The target was an LTXXQ motif family protein from Roseinatronobacter.

Target sequence: MKSRDRLQKMRALTQMIRDHDMARLQRLTAAQNLTREKLAQLPVRAQMNIDPALFSVQQAHLHWSAQQMMHLNLLLARQRAALIEQRAKTARSFGRADAVARLLDHKT

Starting nanobody binder, numbered sequentially along the chain: DVQLVESGGGSVQAGGSLRLSCAASGKTSSIDTMGWFRQAPGKEREGVAAGRTRSGSTYYADSVKGRFTVSLDNAENTVYLQMNSLKPEDTALYYCAALTPNLPLSIDEALYLYWGQGTQVTVSS

This is the structural model for those sequences.
């Protein structure tokens, strides 16, 4: 009797945790995609045959670009670690929600 | 960890067919689902189709239902995408991807851990 009521409450809780975990996973994925886009747009090579009068401007720009690349790669590494952890959390919360749902389905 | 290699892309006229292949290598026992994604120029990447490696269950985006079929060869750790009745709108870079156990059968890219480099499909009118 009371075990069915406990399972229904567990289903609600496990579904809420599952949905929260999935939403966080989606947000982290979107953030990583933005970081990758920023990296892909950075200039990375010196132009050959540039006017010597512009050499110092080009060197300053390449230095700025290298600094940005370093920061974005550090951010990307943190984002990868967070995604690995969140994917594992999400797999566990989906598994728990599915297990509770299957227990309730075995009634009739 | 897991490496995915796509093949079978190419050019075809509208109404034609192509079959994409994706071979998985490495720790393939950690894979539960394989999926196909695509990205047309200037568009966001979208999910196309997915299949469970064990049960053979499949899921398709509405835009490809009835035209595309996912099949799996577990002995070769390979997933296929049979694409029939191709339209110019199907022109895109197609990616193979894989995810680990205990996640749903889904075409949401956030769930997918392993990705291939992509194979180009071009459908001319």
């Amino acid at each position: 009797m009371k075990s069915r009521d406990r399972l229904q409450k567990m289903r609600a809780l496990t579904q809420m945790i599952r949905d929260h975990d999935m939403a966080r996973l989606q947000r982290l994925t979107a953030a990583q995609n933005l970081t990758r886009e920023k990296l892909a747009q950075l200039p990375v090579r010196a132009q050959m045959n540039i006017d010597p009068a512009l050499f110092s401007v080009q060197q300053a720009h390449l230095h700025w670009s290298a600094q940005q690349m370093m920061h974005l790669n550090l951010l990307l590494a943190r984002q990868r670690a967070a995604l690995i952890e969140q994917r594992a959390k999400t797999a566990r919360s989906f598994g728990r929600a599915d297990a509770v749902a299957r227990l309730l389905d075995h009634k009739t | 960890d897991v490496q995915l290699v796509e093949s079978g892309g190419g050019s075809v006229q509208a109404g034609g067919s192509l079959r994409l292949s994706c071979a998985a290598s490495g720790k393939t026992s950690s894979i539960d689902t394989m999926g196909w994604f695509r990205q047309a120029p200037g568009k966001e990447r979208e999910g196309v189709a997915a299949g469970r490696t064990r049960s053979g269950s499949t899921y398709y985006a509405d835009s490809v239902k009835g035209r595309f079929t996912v099949s799996l060869d577990n002995a070769e750790n390979t997933v296929y995408l049979q694409m029939n009745s191709l339209k110019p709108e199907d022109t895109a870079l197609y990616y193979c991807a894989a995810l680990t156990p205990n996640l749903p059968l889904s075409i949401d890219e956030a769930l997918y851990l392993y990705w291939g480099q992509g194979t180009q499909v071009t459908v001319s009118s």

All structures and outcomes were computed rather than measured, so every effect on binding should be read as a prediction.

## Mutant 1: P104I/Y112F

In the binder's CDR3 loop, P104 rested against target F94, while Y112 only grazed target R87. The model indicated impaired binding for P104I/Y112F. No reliable complex emerged, possibly because the loop needed proline's rigidity or the tyrosine hydroxyl. The starting sequence remained the working design.

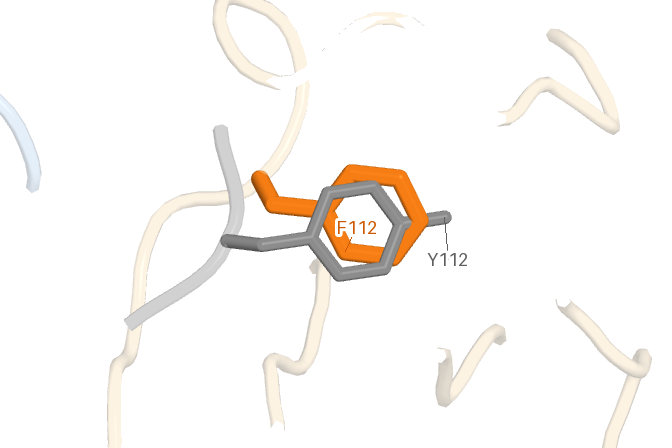
Y112F is shown with the old side chain in gray and the new in orange; target residues, blue in the close-ups, are too distant to appear here. Here and below, any dashes link polar atoms that lie close in one sampled model; only those that persist from model to model count as bonds in the text.

## Mutant 2: P101R/N102H

Binder P101 lay at the edge of target A91, against which N102 packed. The P101R/N102H mutant was predicted to lose affinity and was set aside. Its placement was uncertain, although an arginine introduced near target R87 may have been repelled.

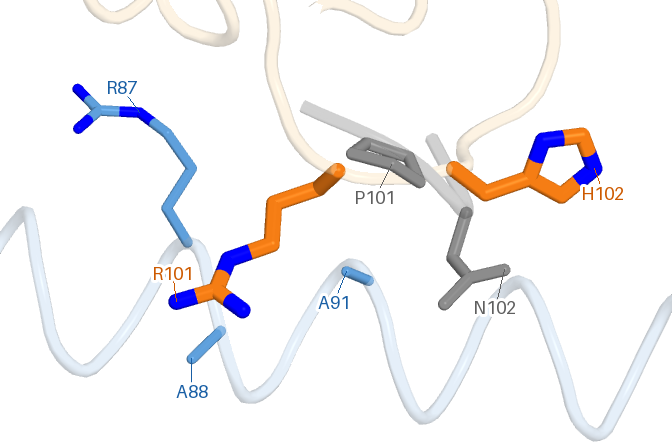
P101R/N102H is overlaid on the earlier design's pose, beside target R87, A88 and A91.

## Mutant 3: P101N/L113Y

This mutant replaced binder P101, which brushed target A91, and L113, which leaned on target R87. P101N/L113Y showed reduced binding in the model and was dropped. With no dependable binding geometry, contacts could not explain the loss.

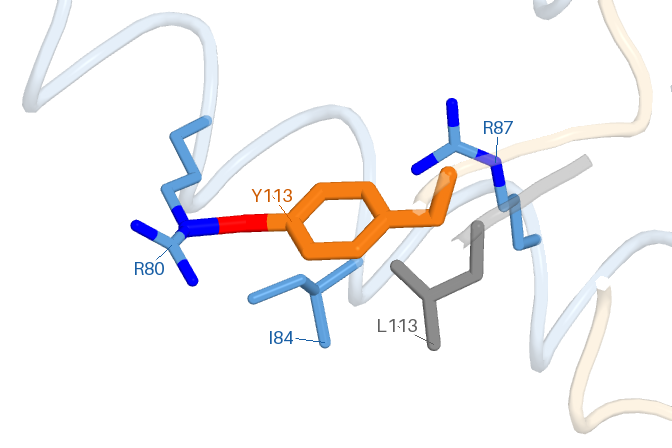
L113Y is shown with target R80, I84 and R87.

## Mutant 4: L103F/D108E

Binder L103 packed against target T90 and A91, while D108 touched target M22 and hydrogen-bonded to Q26. The binder bearing L103F/D108E was predicted to engage the target more tightly, and it became the working design.

F103 kept the leucine's contacts and added target R87 and F94, as might be expected of a broad aromatic ring lying along a helix. E108 retained the aspartate's interactions and, being one methylene longer, also packed against target Q26. Either change, or both, could have supplied the gain.

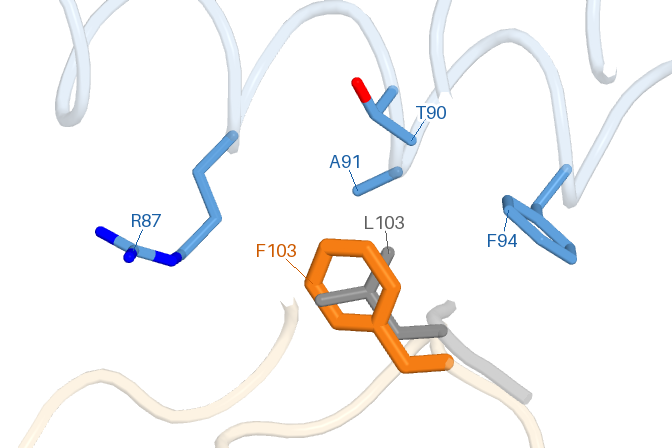
L103F is shown with target R87, T90, A91 and F94.

## Mutant 5: E108L/A110T

Binder E108 contacted target M22 and hydrogen-bonded to Q26, and A110 nestled against target L25, Q26 and T29. With E108L/A110T, the complex was expected to form far less readily, and the mutant was discarded. It could not be placed reliably. Leucine cannot make a side-chain hydrogen bond, and branched threonine may have crowded the alanine site.

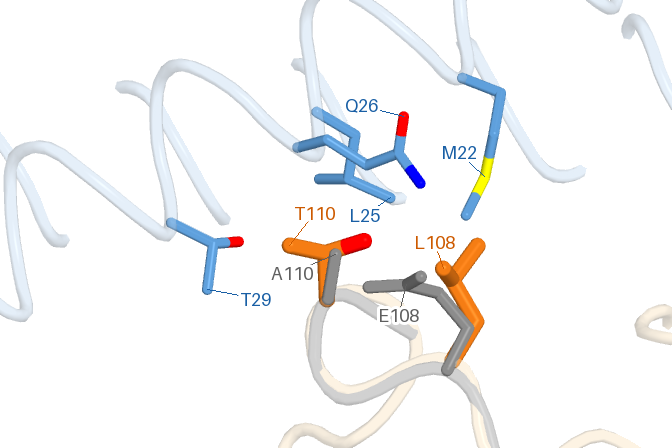
E108L/A110T is overlaid on the earlier pose, with target M22, L25, Q26 and T29.

## Mutant 6: F103V/Y112G

Binder F103 spanned target R87, T90, A91 and F94, whereas Y112 scarcely reached R87. Put simply, F103V/Y112G made the modeled binder stick far less tightly, and it was not kept. No convincing complex was obtained. Valine probably covered less of the helix, while glycine may have loosened the loop.

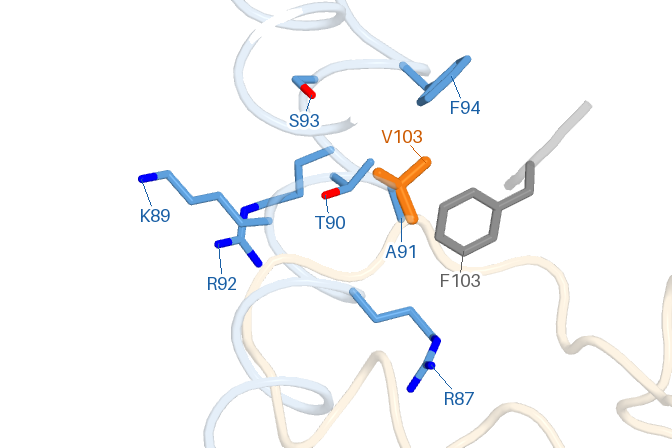
F103V is overlaid on the earlier pose, near target R87, T90, A91 and F94.

## Mutant 7: N102G/Y112E

Both binder residues made only marginal contact, N102 with target A91 and F94, and Y112 with target R87. The prediction for N102G/Y112E was severely impaired binding, so the working design stood. The mutant's position was unresolved. Such light contacts did not explain the large loss, which may instead have reflected altered loop shape.

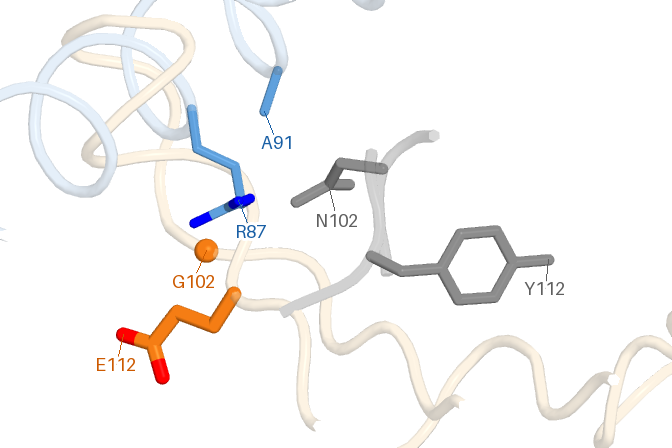
N102G/Y112E is overlaid on the earlier pose, beside target R87 and A91.

## Mutant 8: L111F/L113Q

Binder L111 lay against target M22, and L113 against target R87. The L111F/L113Q mutant gained predicted affinity and became the working design.

F111 reached target F94 as well as M22, bridging two helical segments, and Q113 maintained the contact with R87. Binder E108 ceased to pack on target M22. The added aromatic contact offered a plausible explanation, but polar glutamine may also have suited the neighboring arginine, and the two effects were not separated.

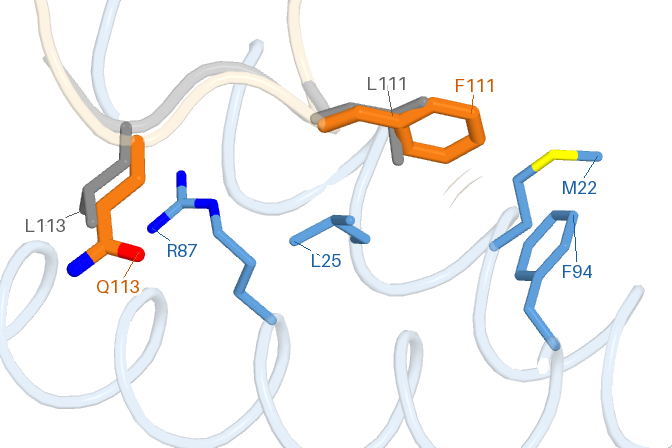
L111F/L113Q is shown with target M22, L25, R87 and F94.

## Mutant 9: P104S/Y112D

Binder P104 sat against target F94, and Y112 skimmed target R87. P104S/Y112D showed greatly reduced binding in the model and was rejected. No trustworthy pose was found. Exchanging two rings for small polar side chains may have cost both nonpolar packing and loop order.

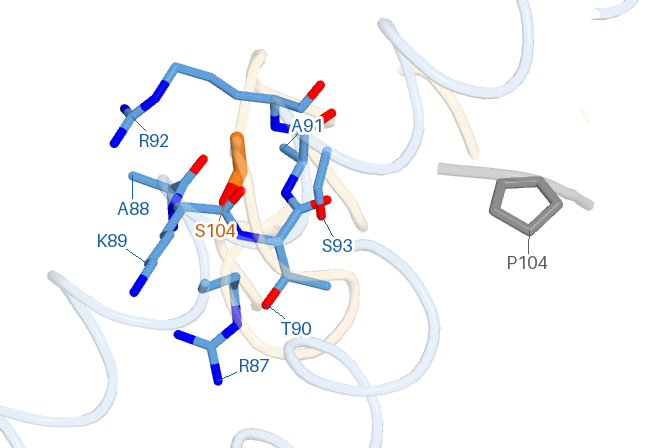
P104S is overlaid on the earlier pose, alongside target residues R87 to S93.

## Mutant 10: P104V/F111M

Binder P104 and F111 both touched target F94, and F111 also met target M22. The binder bearing P104V/F111M was computed to engage far less tightly than the working design, which was retained. Its bound arrangement was uncertain. Since both replacements were nonpolar, ring shape or rigidity probably mattered beyond hydrophobicity alone.

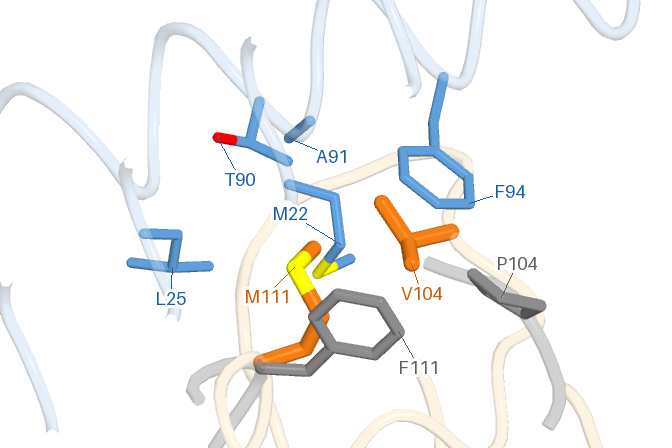
P104V/F111M is shown with target M22, L25, T90, A91 and F94.

## Mutant 11: P104L/A110I

Binder P104 contacted target F94, while A110 fitted against target L25, Q26 and T29 and made a backbone hydrogen bond to R87. After P104L/A110I, the complex was predicted to form much less readily, and neither change was kept. The model gave no reliable placement. Isoleucine may have been too bulky, although losing the proline could also account for the result.

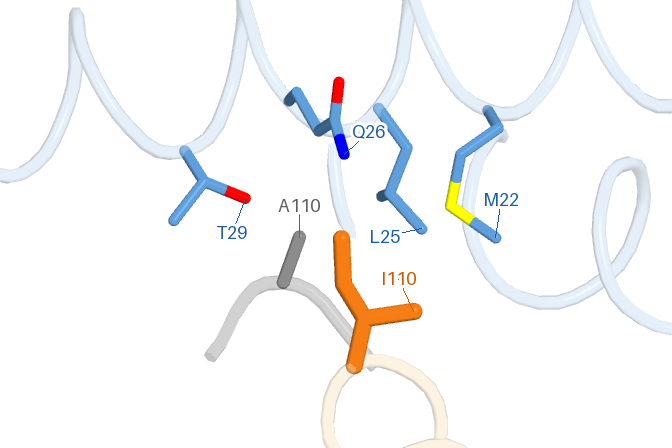
A110I is shown with target M22, L25, Q26 and T29.

## Mutant 12: P101D/N102R

Binder P101 lightly touched target A91, and N102 packed against the same residue. In short, P101D/N102R made the modeled binder stick more tightly, and this mutant became the working design.

D101 now packed against target R87, whose positive charge plausibly complemented the carboxylate, whereas R102 only grazed target A91. Binder E108 shifted its packing from target Q26 to M22, and binder E109 lost its packing against target T29. Charge pairing was an attractive explanation, but P101D was never tested alone.

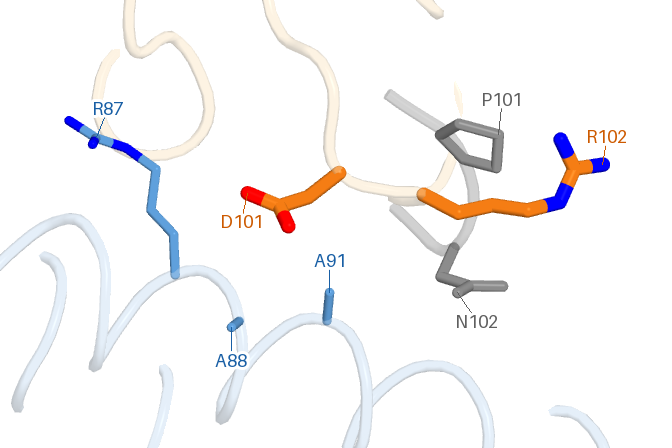
P101D/N102R is shown with target R87, A88 and A91.

## Mutant 13: D101F/Y112M

Binder D101 packed against target R87, to which the backbone of Y112 was hydrogen-bonded. The model returned impaired binding for D101F/Y112M, which was not adopted.

F101 touched target R87, A88 and A91, and M112 preserved the backbone bond, but binder F103 lost its contact with R87. Broader packing at position 101 apparently did not make up for removing the negative charge, replacing the tyrosine or disturbing F103.

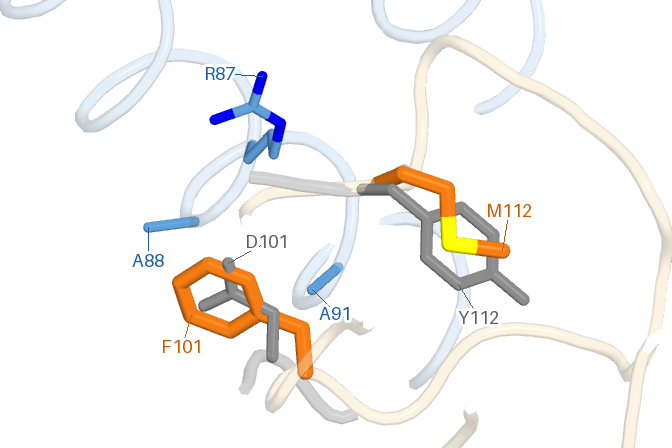
D101F/Y112M is shown with target R87, A88 and A91.

## Mutant 14: D101G/A110P

Binder D101 and the backbone of A110 both engaged target R87, and A110 also abutted target L25, Q26 and T29. The D101G/A110P mutant suffered a large loss of predicted affinity and was discarded.

P110 kept the alanine's contacts, but G101 merely brushed target A91. Binder F103 lost target R87, and binder E108 lost both target M22 and the hydrogen bond to Q26. The binder's R102 also approached the target's own R102. Together, these shifts suggested a displaced loop with added charge repulsion.

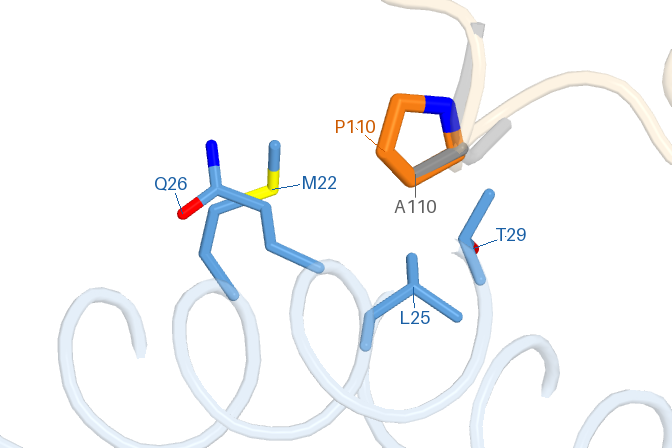
A110P is shown with target M22, L25, Q26 and T29.

## Mutant 15: E108D/F111L

Binder E108 touched target M22 and hydrogen-bonded to Q26, while F111 contacted target M22, L25 and F94. E108D/F111L, which restored two starting residues, showed reduced binding in the model and was not retained.

D108 kept both interactions, but L111 reached only target M22. Binder D101 moved from target R87 to A91, and binder E109 regained target T29. The smaller hydrophobic footprint at position 111 probably contributed, although that change was not isolated.

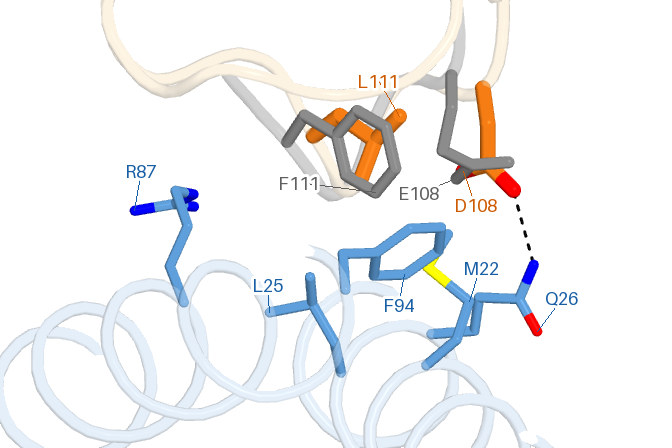
E108D/F111L is shown with target M22, L25, Q26, R87 and F94.

## Mutant 16: A110W/F111I

Binder A110 sat against target L25, Q26 and T29, and its neighbor F111 against target M22, L25 and F94. The binder bearing A110W/F111I was predicted to engage far less tightly than the working design and was dropped. No credible pose emerged. Tryptophan probably overfilled the alanine site, while isoleucine lacked the reach of phenylalanine.

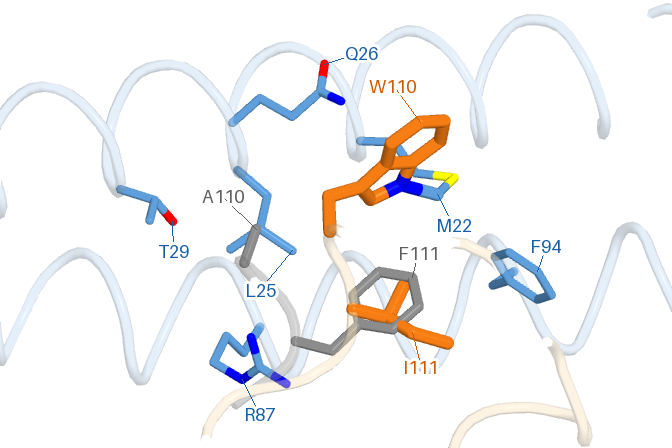
A110W/F111I is shown with target M22, L25, Q26, T29, R87 and F94.

## Mutant 17: P104I/A110V

Binder P104 adjoined target F94, and A110 faced target L25, Q26 and T29. With P104I/A110V, the complex was expected to form far less readily, leaving the working design in place. The mutant could not be positioned with confidence. Its two β-branched residues may have distorted the loop or held it away from the helices.

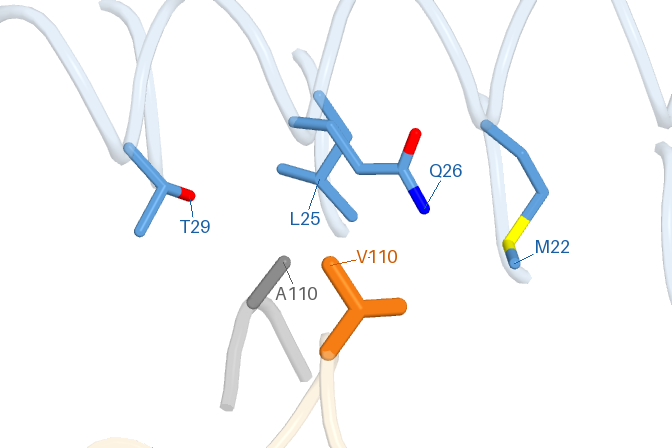
A110V is shown with target M22, L25, Q26 and T29.

## Mutant 18: F103L/F111L

Binder F103 covered target R87, T90, A91 and F94, and F111 covered target M22, L25 and F94. Put simply, F103L/F111L made the modeled binder stick far less tightly, and it was rejected. No dependable complex was obtained. Both rings had met target F94, so returning them to leucine probably dismantled a shared aromatic cluster.

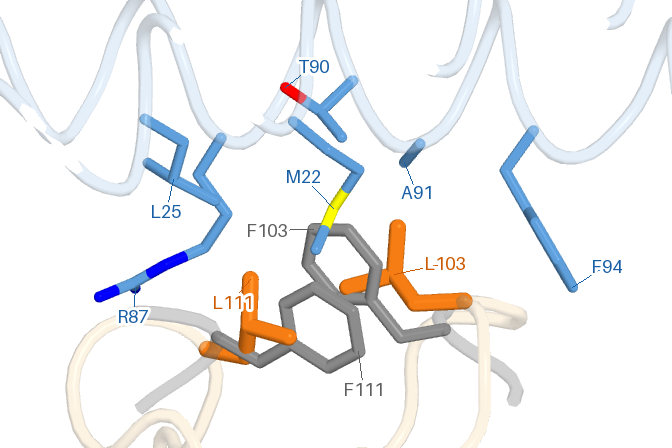
F103L/F111L is shown with target M22, L25, R87, T90, A91 and F94.

## The final design and the target's preferences

The best design overall was mutant 12, which carried P101D/N102R/L103F/D108E/L111F/L113Q relative to the start. Its predicted binding was far better than that of the starting nanobody, although its interface was modeled with only moderate confidence.

Final sequence: DVQLVESGGGSVQAGGSLRLSCAASGKTSSIDTMGWFRQAPGKEREGVAAGRTRSGSTYYADSVKGRFTVSLDNAENTVYLQMNSLKPEDTALYYCAALTDRFPLSIEEAFYQYWGQGTQVTVSS

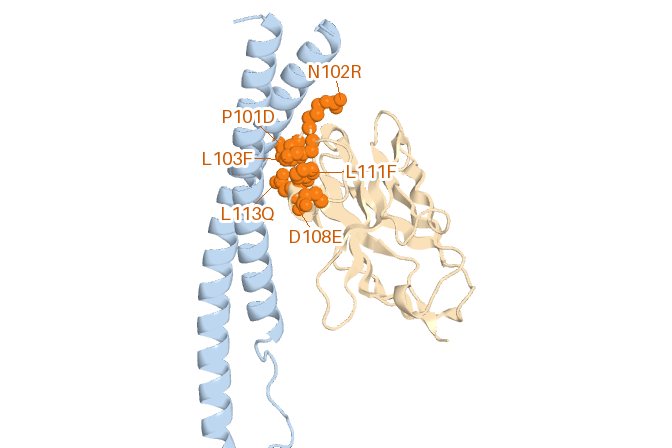
The final complex is shown with the target in pale blue, the binder in pale orange and the side chains that differ from the start as orange spheres.

The predictions favored a CDR3 loop lying across two helical segments of the target. Because changes always came in pairs, the preference at each position remained an inference. Phenylalanines at binder positions 103 and 111 appeared to carry the nonpolar interface, the first along target R87, T90 and A91, the second against target M22 and L25, and both meeting F94. Proline at 104 and a small alanine at 110 completed this core, and every mutant that replaced either fared worse.

Around the core, the predictions favored polar binder residues: aspartate at 101 and glutamine at 113 beside target R87, and glutamates at 108 and 109 hydrogen-bonded to target Q26 and N33, respectively. The backbones of binder A110 and Y112 also bonded to target R87, and no mutant lacking that tyrosine improved. Binder R102 was carried along without a clear role. On this modeled evidence, a design should avoid enlarging position 110, replacing P104 or Y112, shrinking the two phenylalanines, or removing the acidic groups at 101 and 108.